# Side-chain changes in a minibinder against a PNKP phosphatase domain

The target was a polynucleotide kinase (PNKP) phosphatase domain-containing protein from Caudoviricetes.

Target sequence: MSEYDPLAGRTIVPKRTGVIVDIDGTLCDVTSIRHYVLVPEGVEKDFDSFHRESVHCPPHQQTLDYIRNAVEDGHDIIFVSARKEKWRQPTELFIGKHMTGLQWFGPFMRANGDVRKDFEVKRDIHTHLSRWWNIVGAIDDNPSIIALWEELGIPVEIVPGWSNEAAAAYIQGDQ

Starting binder: MVKIKVRVEKDGKTVNLELTPEQSQELQRKVLAKGRIYEDWIIKFFDAYDEVLENKEVTKESPNFRVEIRLE

Predicted complex (target, then binder):
Amino acid sequence: MSEYDPLAGRTIVPKRTGVIVDIDGTLCDVTSIRHYVLVPEGVEKDFDSFHRESVHCPPHQQTLDYIRNAVEDGHDIIFVSARKEKWRQPTELFIGKHMTGLQWFGPFMRANGDVRKDFEVKRDIHTHLSRWWNIVGAIDDNPSIIALWEELGIPVEIVPGWSNEAAAAYIQGDQ
Amino acid sequence: MVKIKVRVEKDGKTVNLELTPEQSQELQRKVLAKGRIYEDWIIKFFDAYDEVLENKEVTKESPNFRVEIRLE
């Protein structure tokens, strides 16, 4: 027999739990397309081809397994990416290919004019999300983002990234 | 006991809803679900929800968007 709450009708609705899932280098194995952006000094990076071709990349199995476990634990799946909003459509297409039959949220992305570092963008997105979710985990490959999640007390699963040189250049966003 | 009445007019369509608190949270998550957090109407939709906690009734509007939220 449940106890009566004398303040019946004033119970705050609890937030759902959620996990944050990154795209590039995390859900999306970008090995086959890194050549568009990992180029010799003096050669212009081709981010347009990189993002357009990302829909053809395979997923990382580690990330699919993380998602499956999170769903089994009752967590919402929330995609967060530092990609600019102009790349929303190919990003949604890629997510949809790998989330068949599953509910997901997002992707929450960088505004087209936002030139801040990736961790600043994702910090703001996390602040917005925390109004509606209790964020209990994350998966990411980017060391600066991993450091952000650790700073915020969010358990983070690390996907091994590019080589250290490639990852460092990509993370700095100057390329 | 608490009911949340939401009227949304957007792009020529009108939706009227009477929601429990749980249903209202689910609606808010569904509006967020597309991740389009920089659009003006989405900002105003959530501003209305923030303000209605203090004001009992709030209206926000833009070109092609209007939301009225009322607590009962």
């Amino acid at each position: 027999m449940s106890e009566y709450d004398p303040l019946a009708g004033r119970t705050i609705v609890p937030k759902r739990t959620g996990v944050i899932v990154d795209i590039d280098g995390t859900l999306c194995d970008v090995t086959s397309i890194r050549h568009y952006v990992l180029v010799p000094e003096g050669v212009e990076k081709d981010f347009d081809s990189f993002h357009r071709e990302s829909v053809h990349c395979p997923p990382h199995q580690q990330t699919l397994d993380y998602i499956r476990n999170a769903v089994e634990d009752g967590h919402d799946i929330i995609f967060v990416s530092a990609r600019k909003e102009k790349w929303r459509q190919p990003t949604e297409l890629f997510i949809g290919k790998h989330m068949t039959g599953l509910q997901w949220f997002g992707p929450f992305m960088r505004a087209n004019g936002d030139v801040r570092k990736d961790f600043e963008v994702k910090r703001d997105i996390h602040t917005h999300l925390s109004r509606w979710w209790n964020i209990v985990g994350a998966i990411d490959d980017n060391p600066s983002i991993i450091a952000l999640w650790e700073e915020l007390g969010i358990p983070v699963e690390i996907v091994p990234g590019w080589s250290n040189e490639a990852a460092a250049a990509y993370i700095q966003g100057d390329q | 006991m608490v009911k949340i009445k939401v009227r949304v007019e957007k792009d020529g369509k009108t939706v009227n809803l009477e929601l429990t608190p749980e249903q209202s949270q689910e609606l808010q998550r569904k509006v967020l679900a597309k991740g389009r957090i920089y659009e003006d109407w989405i900002i105003k939709f959530f501003d209305a929800y923030d303000e209605v906690l203090e004001n009992k009734e709030v209206t926000k509007e833009s070109p092609n968007f209007r939301v009225e939220i009322r607590l009962e």

All structures and binding effects were predicted computationally, not measured.

## Step 1: Phe46→Leu

Phe46→Leu was predicted to be strongly affinity-reducing. In the binder's second helix, Phe46 had packed against target Trp132, whereas the variant yielded no reliable complex. Leucine may have fitted that indole less well. The starting design remained the parent.

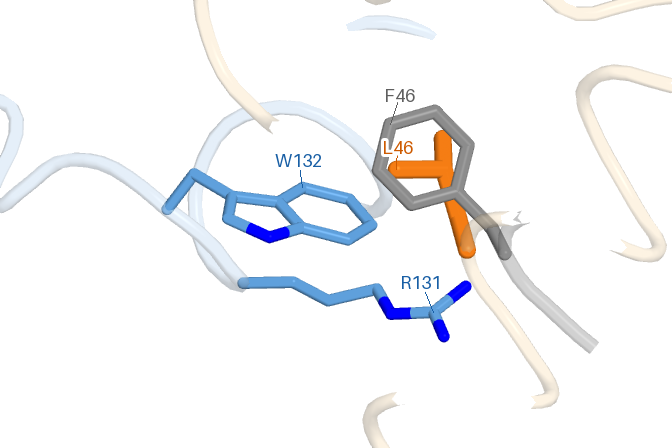
Phe46→Leu beside target Arg131 and Trp132, with the old side chain gray, the new one orange and target residues blue. In every panel, a dashed line is a polar contact in that particular model; the text counts only contacts that most of the models share.

## Step 2: Gln28→Met

Gln28→Met was predicted to leave a much poorer binder than the parent and was discarded. Gln28, in the first helix, had both packed against and hydrogen-bonded to target Trp132. Methionine lacks the amide for that bond, which may explain why no dependable pose emerged.

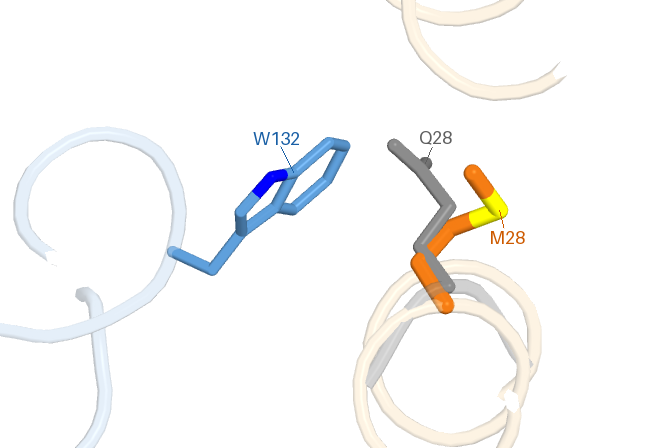
Gln28→Met beside target Trp132.

## Step 3: Val2→Ile and Lys34→Gly

With Val2→Ile and Lys34→Gly, the variant was expected to surpass the parent in binding, and it became the new parent. Binder position 2 made no consistent contact before or after. Position 34, in the loop following the first helix, kept its backbone hydrogen bond to target Arg88. Glycine may have eased the turn, but neither change was isolated.

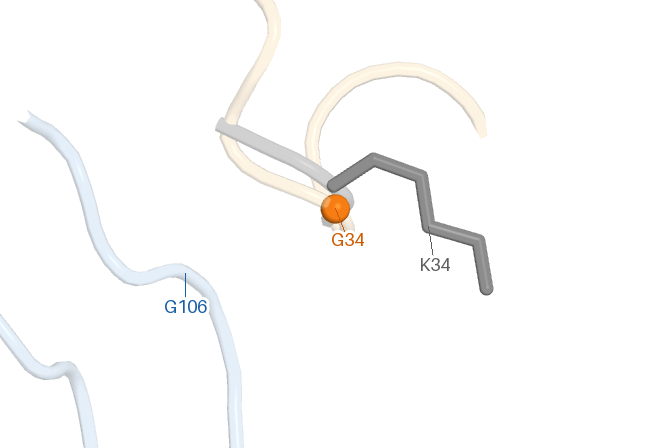
Lys34→Gly beside target Gly106.

## Step 4: Tyr49→Leu

The Tyr49→Leu variant was modelled as a far weaker binder and was set aside. Tyr49, in the second helix, had only grazed target Arg10, yet the complex could no longer be placed reliably. So marginal a contact did not explain the loss.

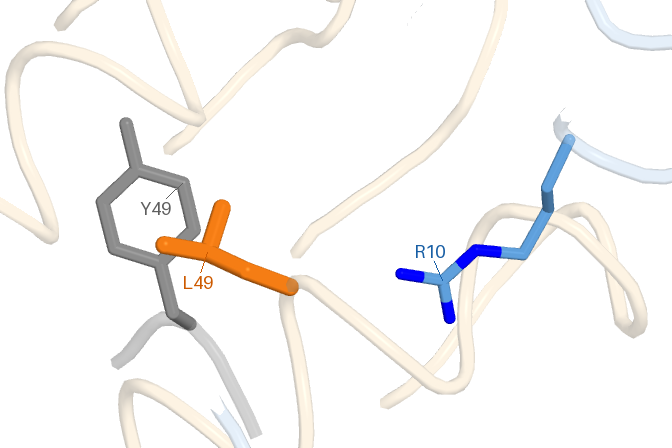
Tyr49→Leu beside target Arg10.

## Step 5: Gln28→Met and Asp50→Lys

Once Gln28→Met and Asp50→Lys were introduced, the predicted interaction weakened sharply, and the parent was retained. Met28 still packed on target Trp132 but lost glutamine's hydrogen bond and packing with target Arg10. In the second helix, Asp50's salt bridge to Arg10 gave way to a lysine near the similarly charged target Arg131. Both losses plausibly outweighed new packing of binder Tyr49 on Trp132.

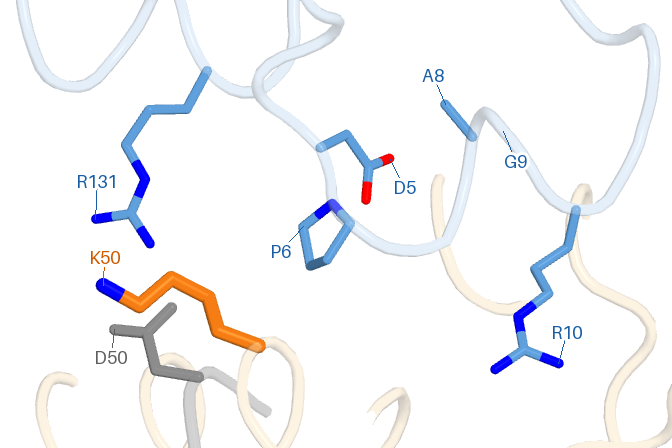
Asp50→Lys near target Arg10 and Arg131.

## Step 6: Phe46→Ala

Phe46→Ala was classified as affinity-reducing in the predictions and was not kept. Ala46 still touched target Trp132 and added a backbone hydrogen bond to target Arg131, but the binder shifted. Binder Asp47 gained a salt bridge to Arg131, and binder Ile37 reached target Ile125. Perhaps at greater cost, binder Arg36 lost its salt bridge to target Glu92, and binder Tyr38 lost contact with target Glu85 and the Met109 backbone.

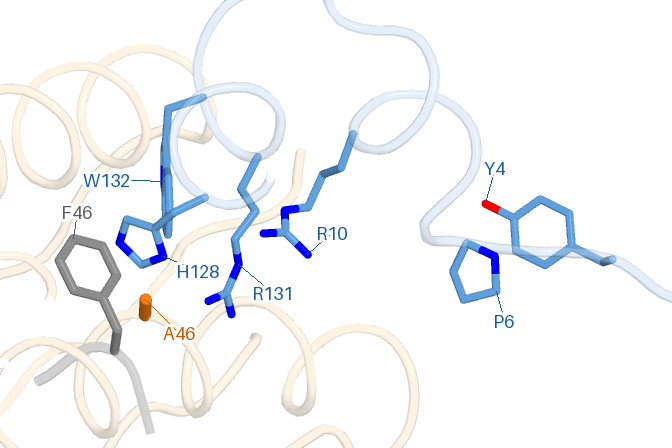
Phe46→Ala near target His128, Arg131 and Trp132.

## Step 7: Gln25→Phe, Gln28→Met and Ile37→Leu

Together, Gln25→Phe, Gln28→Met and Ile37→Leu were predicted to give a better binder, which became the parent. In the first helix, Gln25 had packed on target Val13, while Phe25 also reached target Pro6 and Trp132. Met28 again gave up target Arg10 and kept Trp132. In the loop, Leu37 added target His128 to the existing contact with target Phe108.

The pose shifted, letting binder Arg29 hydrogen-bond to the Trp132 backbone and binder Tyr49 pack on that residue. Broader hydrophobic burial may have compensated for the glutamine lost at 28, although no single change could be credited.

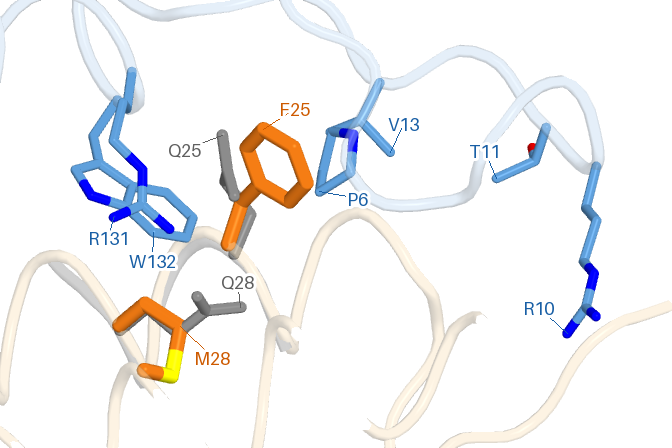
Gln25→Phe and Gln28→Met near target Pro6, Arg10, Val13 and Trp132.

## Step 8: Phe25→Lys and Tyr49→Trp

Given Phe25→Lys and Tyr49→Trp, the variant was expected to fall far short of the parent in binding, and it was dropped. Both original rings had lain against target Pro6 and Trp132, with Phe25 also covering target Val13. No credible pose remained. A charge in this nonpolar patch, a bulkier ring, or both could have been responsible.

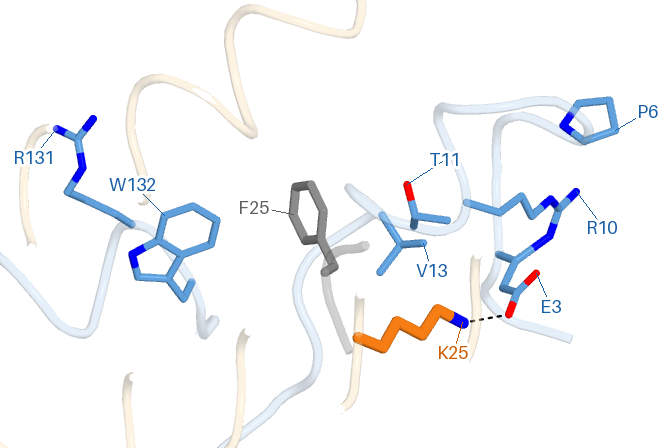
Phe25→Lys near target Pro6, Val13 and Trp132.

## Step 9: Phe46→Ser

The Phe46→Ser variant was computed to be a stronger binder and was carried forward. A hydrogen bond to target Trp132 replaced ring packing. Binder Pro21 and Leu37 gained contacts with target Val13 and Ile125, respectively, and binder Tyr38 exchanged target Glu85 and Met109 for a hydrogen bond to target Asp124. Serine's hydroxyl may have supplied what leucine and alanine could not, although those were tested before Phe25 was present to cover Trp132.

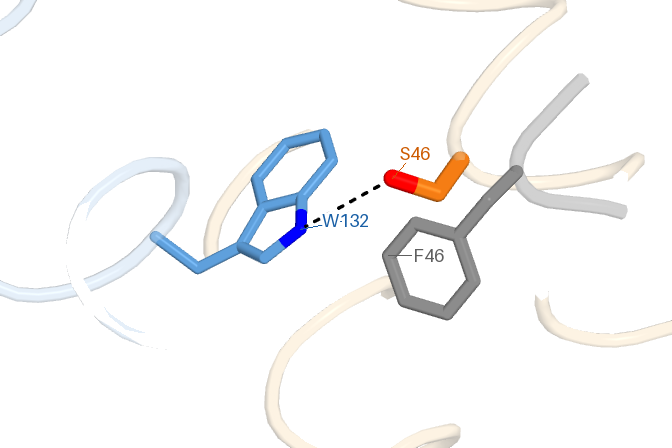
Phe46→Ser beside target Trp132.

## Step 10: Ala33→Ile and Glu72→Gln

On introducing Ala33→Ile and Glu72→Gln, the modelled interaction weakened greatly, and neither was kept. At the end of the first helix, Ala33 had packed on target Phe105 and formed a backbone-to-backbone hydrogen bond with target Gly106. Binder Glu72 had no regular contact. The variant had no trustworthy pose, possibly because branched isoleucine crowded that close approach.

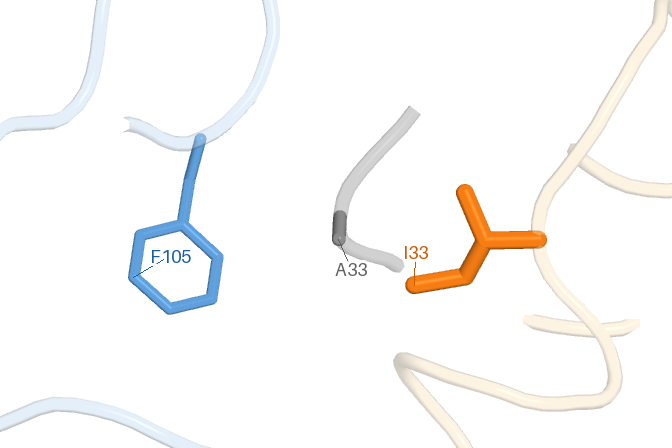
Ala33→Ile beside target Phe105, with the variant superposed on the parent's pose.

## Step 11: Lys56→Asn and Glu72→Gln

Lys56→Asn with Glu72→Gln was predicted to be roughly affinity-neutral, and the parent stayed in place. Neither binder position, in a loop and the last strand respectively, engaged the target consistently before or after. This tolerance pointed to Ile33 as the likelier liability in step 10.

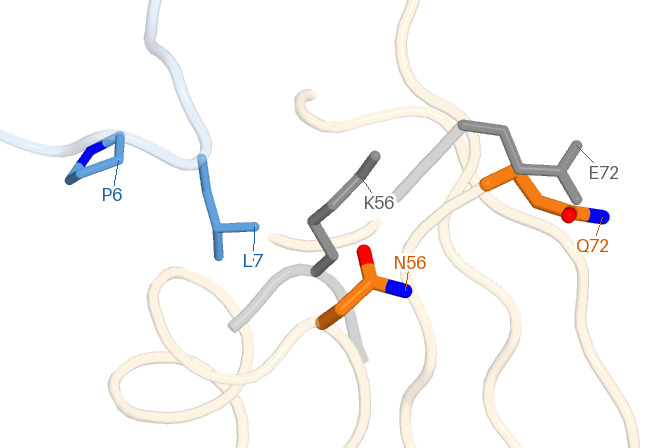
Lys56→Asn and Glu72→Gln, with target Pro6 and Leu7.

## Step 12: Ile2→Phe and Arg29→Leu

Ile2→Phe and Arg29→Leu were predicted to leave a poorer binder and were rejected. Phe2 made a new contact with target Ile12. In the first helix, Leu29 removed a positive charge near target Arg16 and reached target Phe105, but lost arginine's packing on target Trp133 and hydrogen bond to the Trp132 backbone. The pose moved, breaking the bond from binder Gly34 to target Arg88. These losses may have outweighed any relief from repulsion.

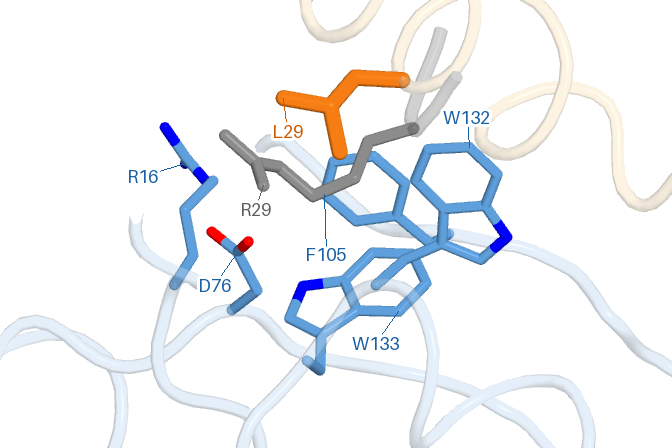
Arg29→Leu near target Arg16, Phe105, Trp132 and Trp133.

## Step 13: Ile43→Leu and Val58→Ala

Carrying Ile43→Leu and Val58→Ala, the variant was expected to outperform the parent in binding, and it took its place. Leu43, in the second helix, packed on target His128, where isoleucine had made no lasting contact. Position 58, in a binder strand, stayed uninvolved. Binder Tyr38 gained a hydrogen bond to target Arg116 and packing on target Ile125. Leucine's different branching offered a plausible explanation, but was not tested alone.

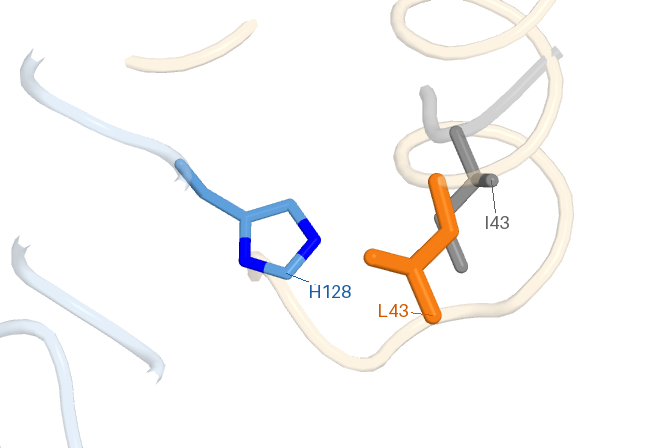
Ile43→Leu beside target His128.

## Step 14: Gly34→Ala

The Gly34→Ala variant was a much weaker binder by prediction and was discarded. The backbone hydrogen bond to target Arg88 survived, but binder Tyr38 lost target Arg116 and Ile125. Since the lysine-bearing design had also trailed its glycine-bearing successor, this loop may favor a backbone shape that glycine adopts most easily.

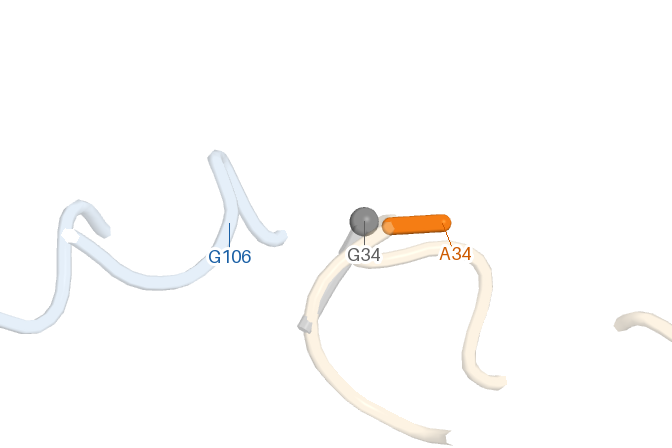
Gly34→Ala beside target Gly106.

## Step 15: Glu22→Trp and Arg36→Tyr

After Glu22→Trp and Arg36→Tyr, the computed interaction weakened substantially, so the parent was kept. In the first helix, Glu22 had merely brushed target Val13, whereas Trp22 packed on it and on target Arg16. In the loop, Tyr36 preserved packing on target Arg88 without arginine's like charge. Binder Tyr38 lost its hydrogen bond to target Arg116, but the contacts otherwise did little to explain so large a decline.

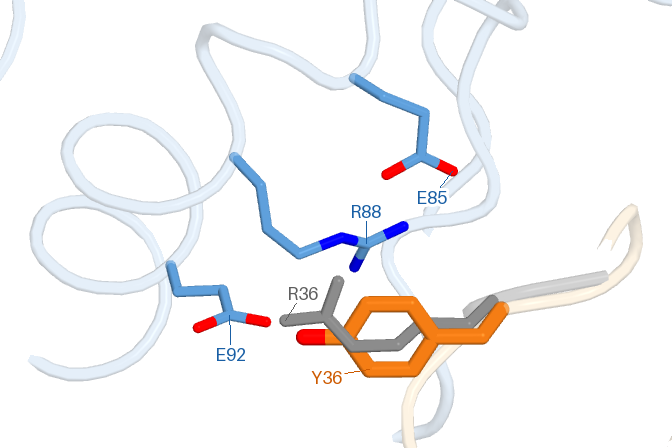
Arg36→Tyr near target Glu85, Arg88 and Glu92.

## Step 16: Tyr49→Leu

In this parent, Tyr49→Leu was predicted to be affinity-enhancing and was adopted. Leu49 kept tyrosine's packing on target Trp132 but not on target Leu7. Neighboring binder Asp50 gained a salt bridge and backbone hydrogen bond to target Arg10, plus packing on Trp132, while binder Tyr38 lost target Ala111 and Arg116. The smaller side chain may have let the second helix settle closer. The contrast with step 4 suggested that this depended on the intervening changes.

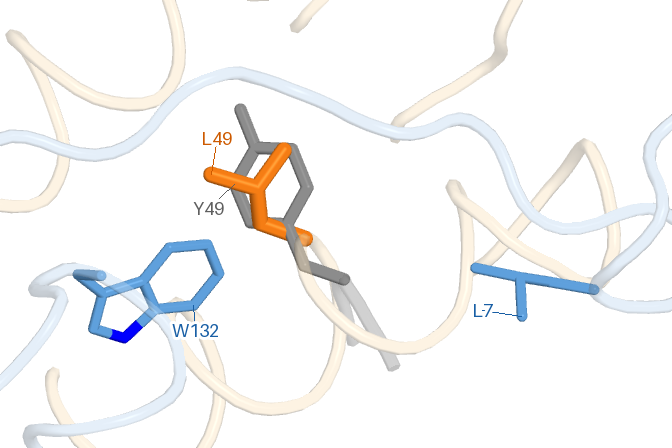
Tyr49→Leu beside target Leu7 and Trp132.

## The resulting design and the target's preferences

The step 16 variant was the best overall, with a confidently modelled interface and far better predicted binding than the start. It carried Val2→Ile, Gln25→Phe, Gln28→Met, Lys34→Gly, Ile37→Leu, Ile43→Leu, Phe46→Ser, Tyr49→Leu and Val58→Ala.

Final binder: MIKIKVRVEKDGKTVNLELTPEQSFELMRKVLAGGRLYEDWILKFSDALDEVLENKEATKESPNFRVEIRLE

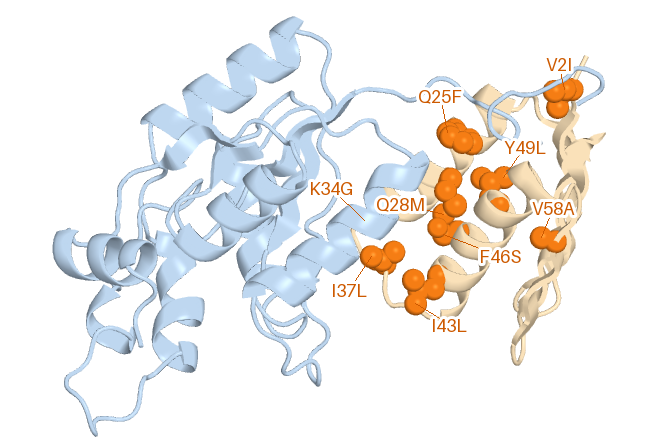
The final complex, with the target pale blue, the binder pale orange and side chains differing from the start as orange spheres.

The predictions favored surrounding target Trp132 with hydrophobic side chains at binder positions 25, 28, 32 and 49, alongside a small hydrogen-bond partner, Ser46. Binder Asp47 and Asp50 supplied negative charge for target Arg131, with Asp50 also pairing with Arg10. Binder Arg29 bonded to the Trp132 backbone despite lying near target Arg16. Compact binder residues at 33 to 35 allowed backbone bonds to target Gly106 and Arg88, while binder Leu37 and Tyr38 spanned target Phe108, Asp124, Ile125 and His128.

The predictions disfavored alanine at binder position 34 and leucine or alanine at 46. From combined changes, they also argued against lysine at 25 or 50, leucine at 29, bulk at 33, and Trp22 with Tyr36. Met28 and Leu49 were favored only in company with other changes, and are best not introduced alone.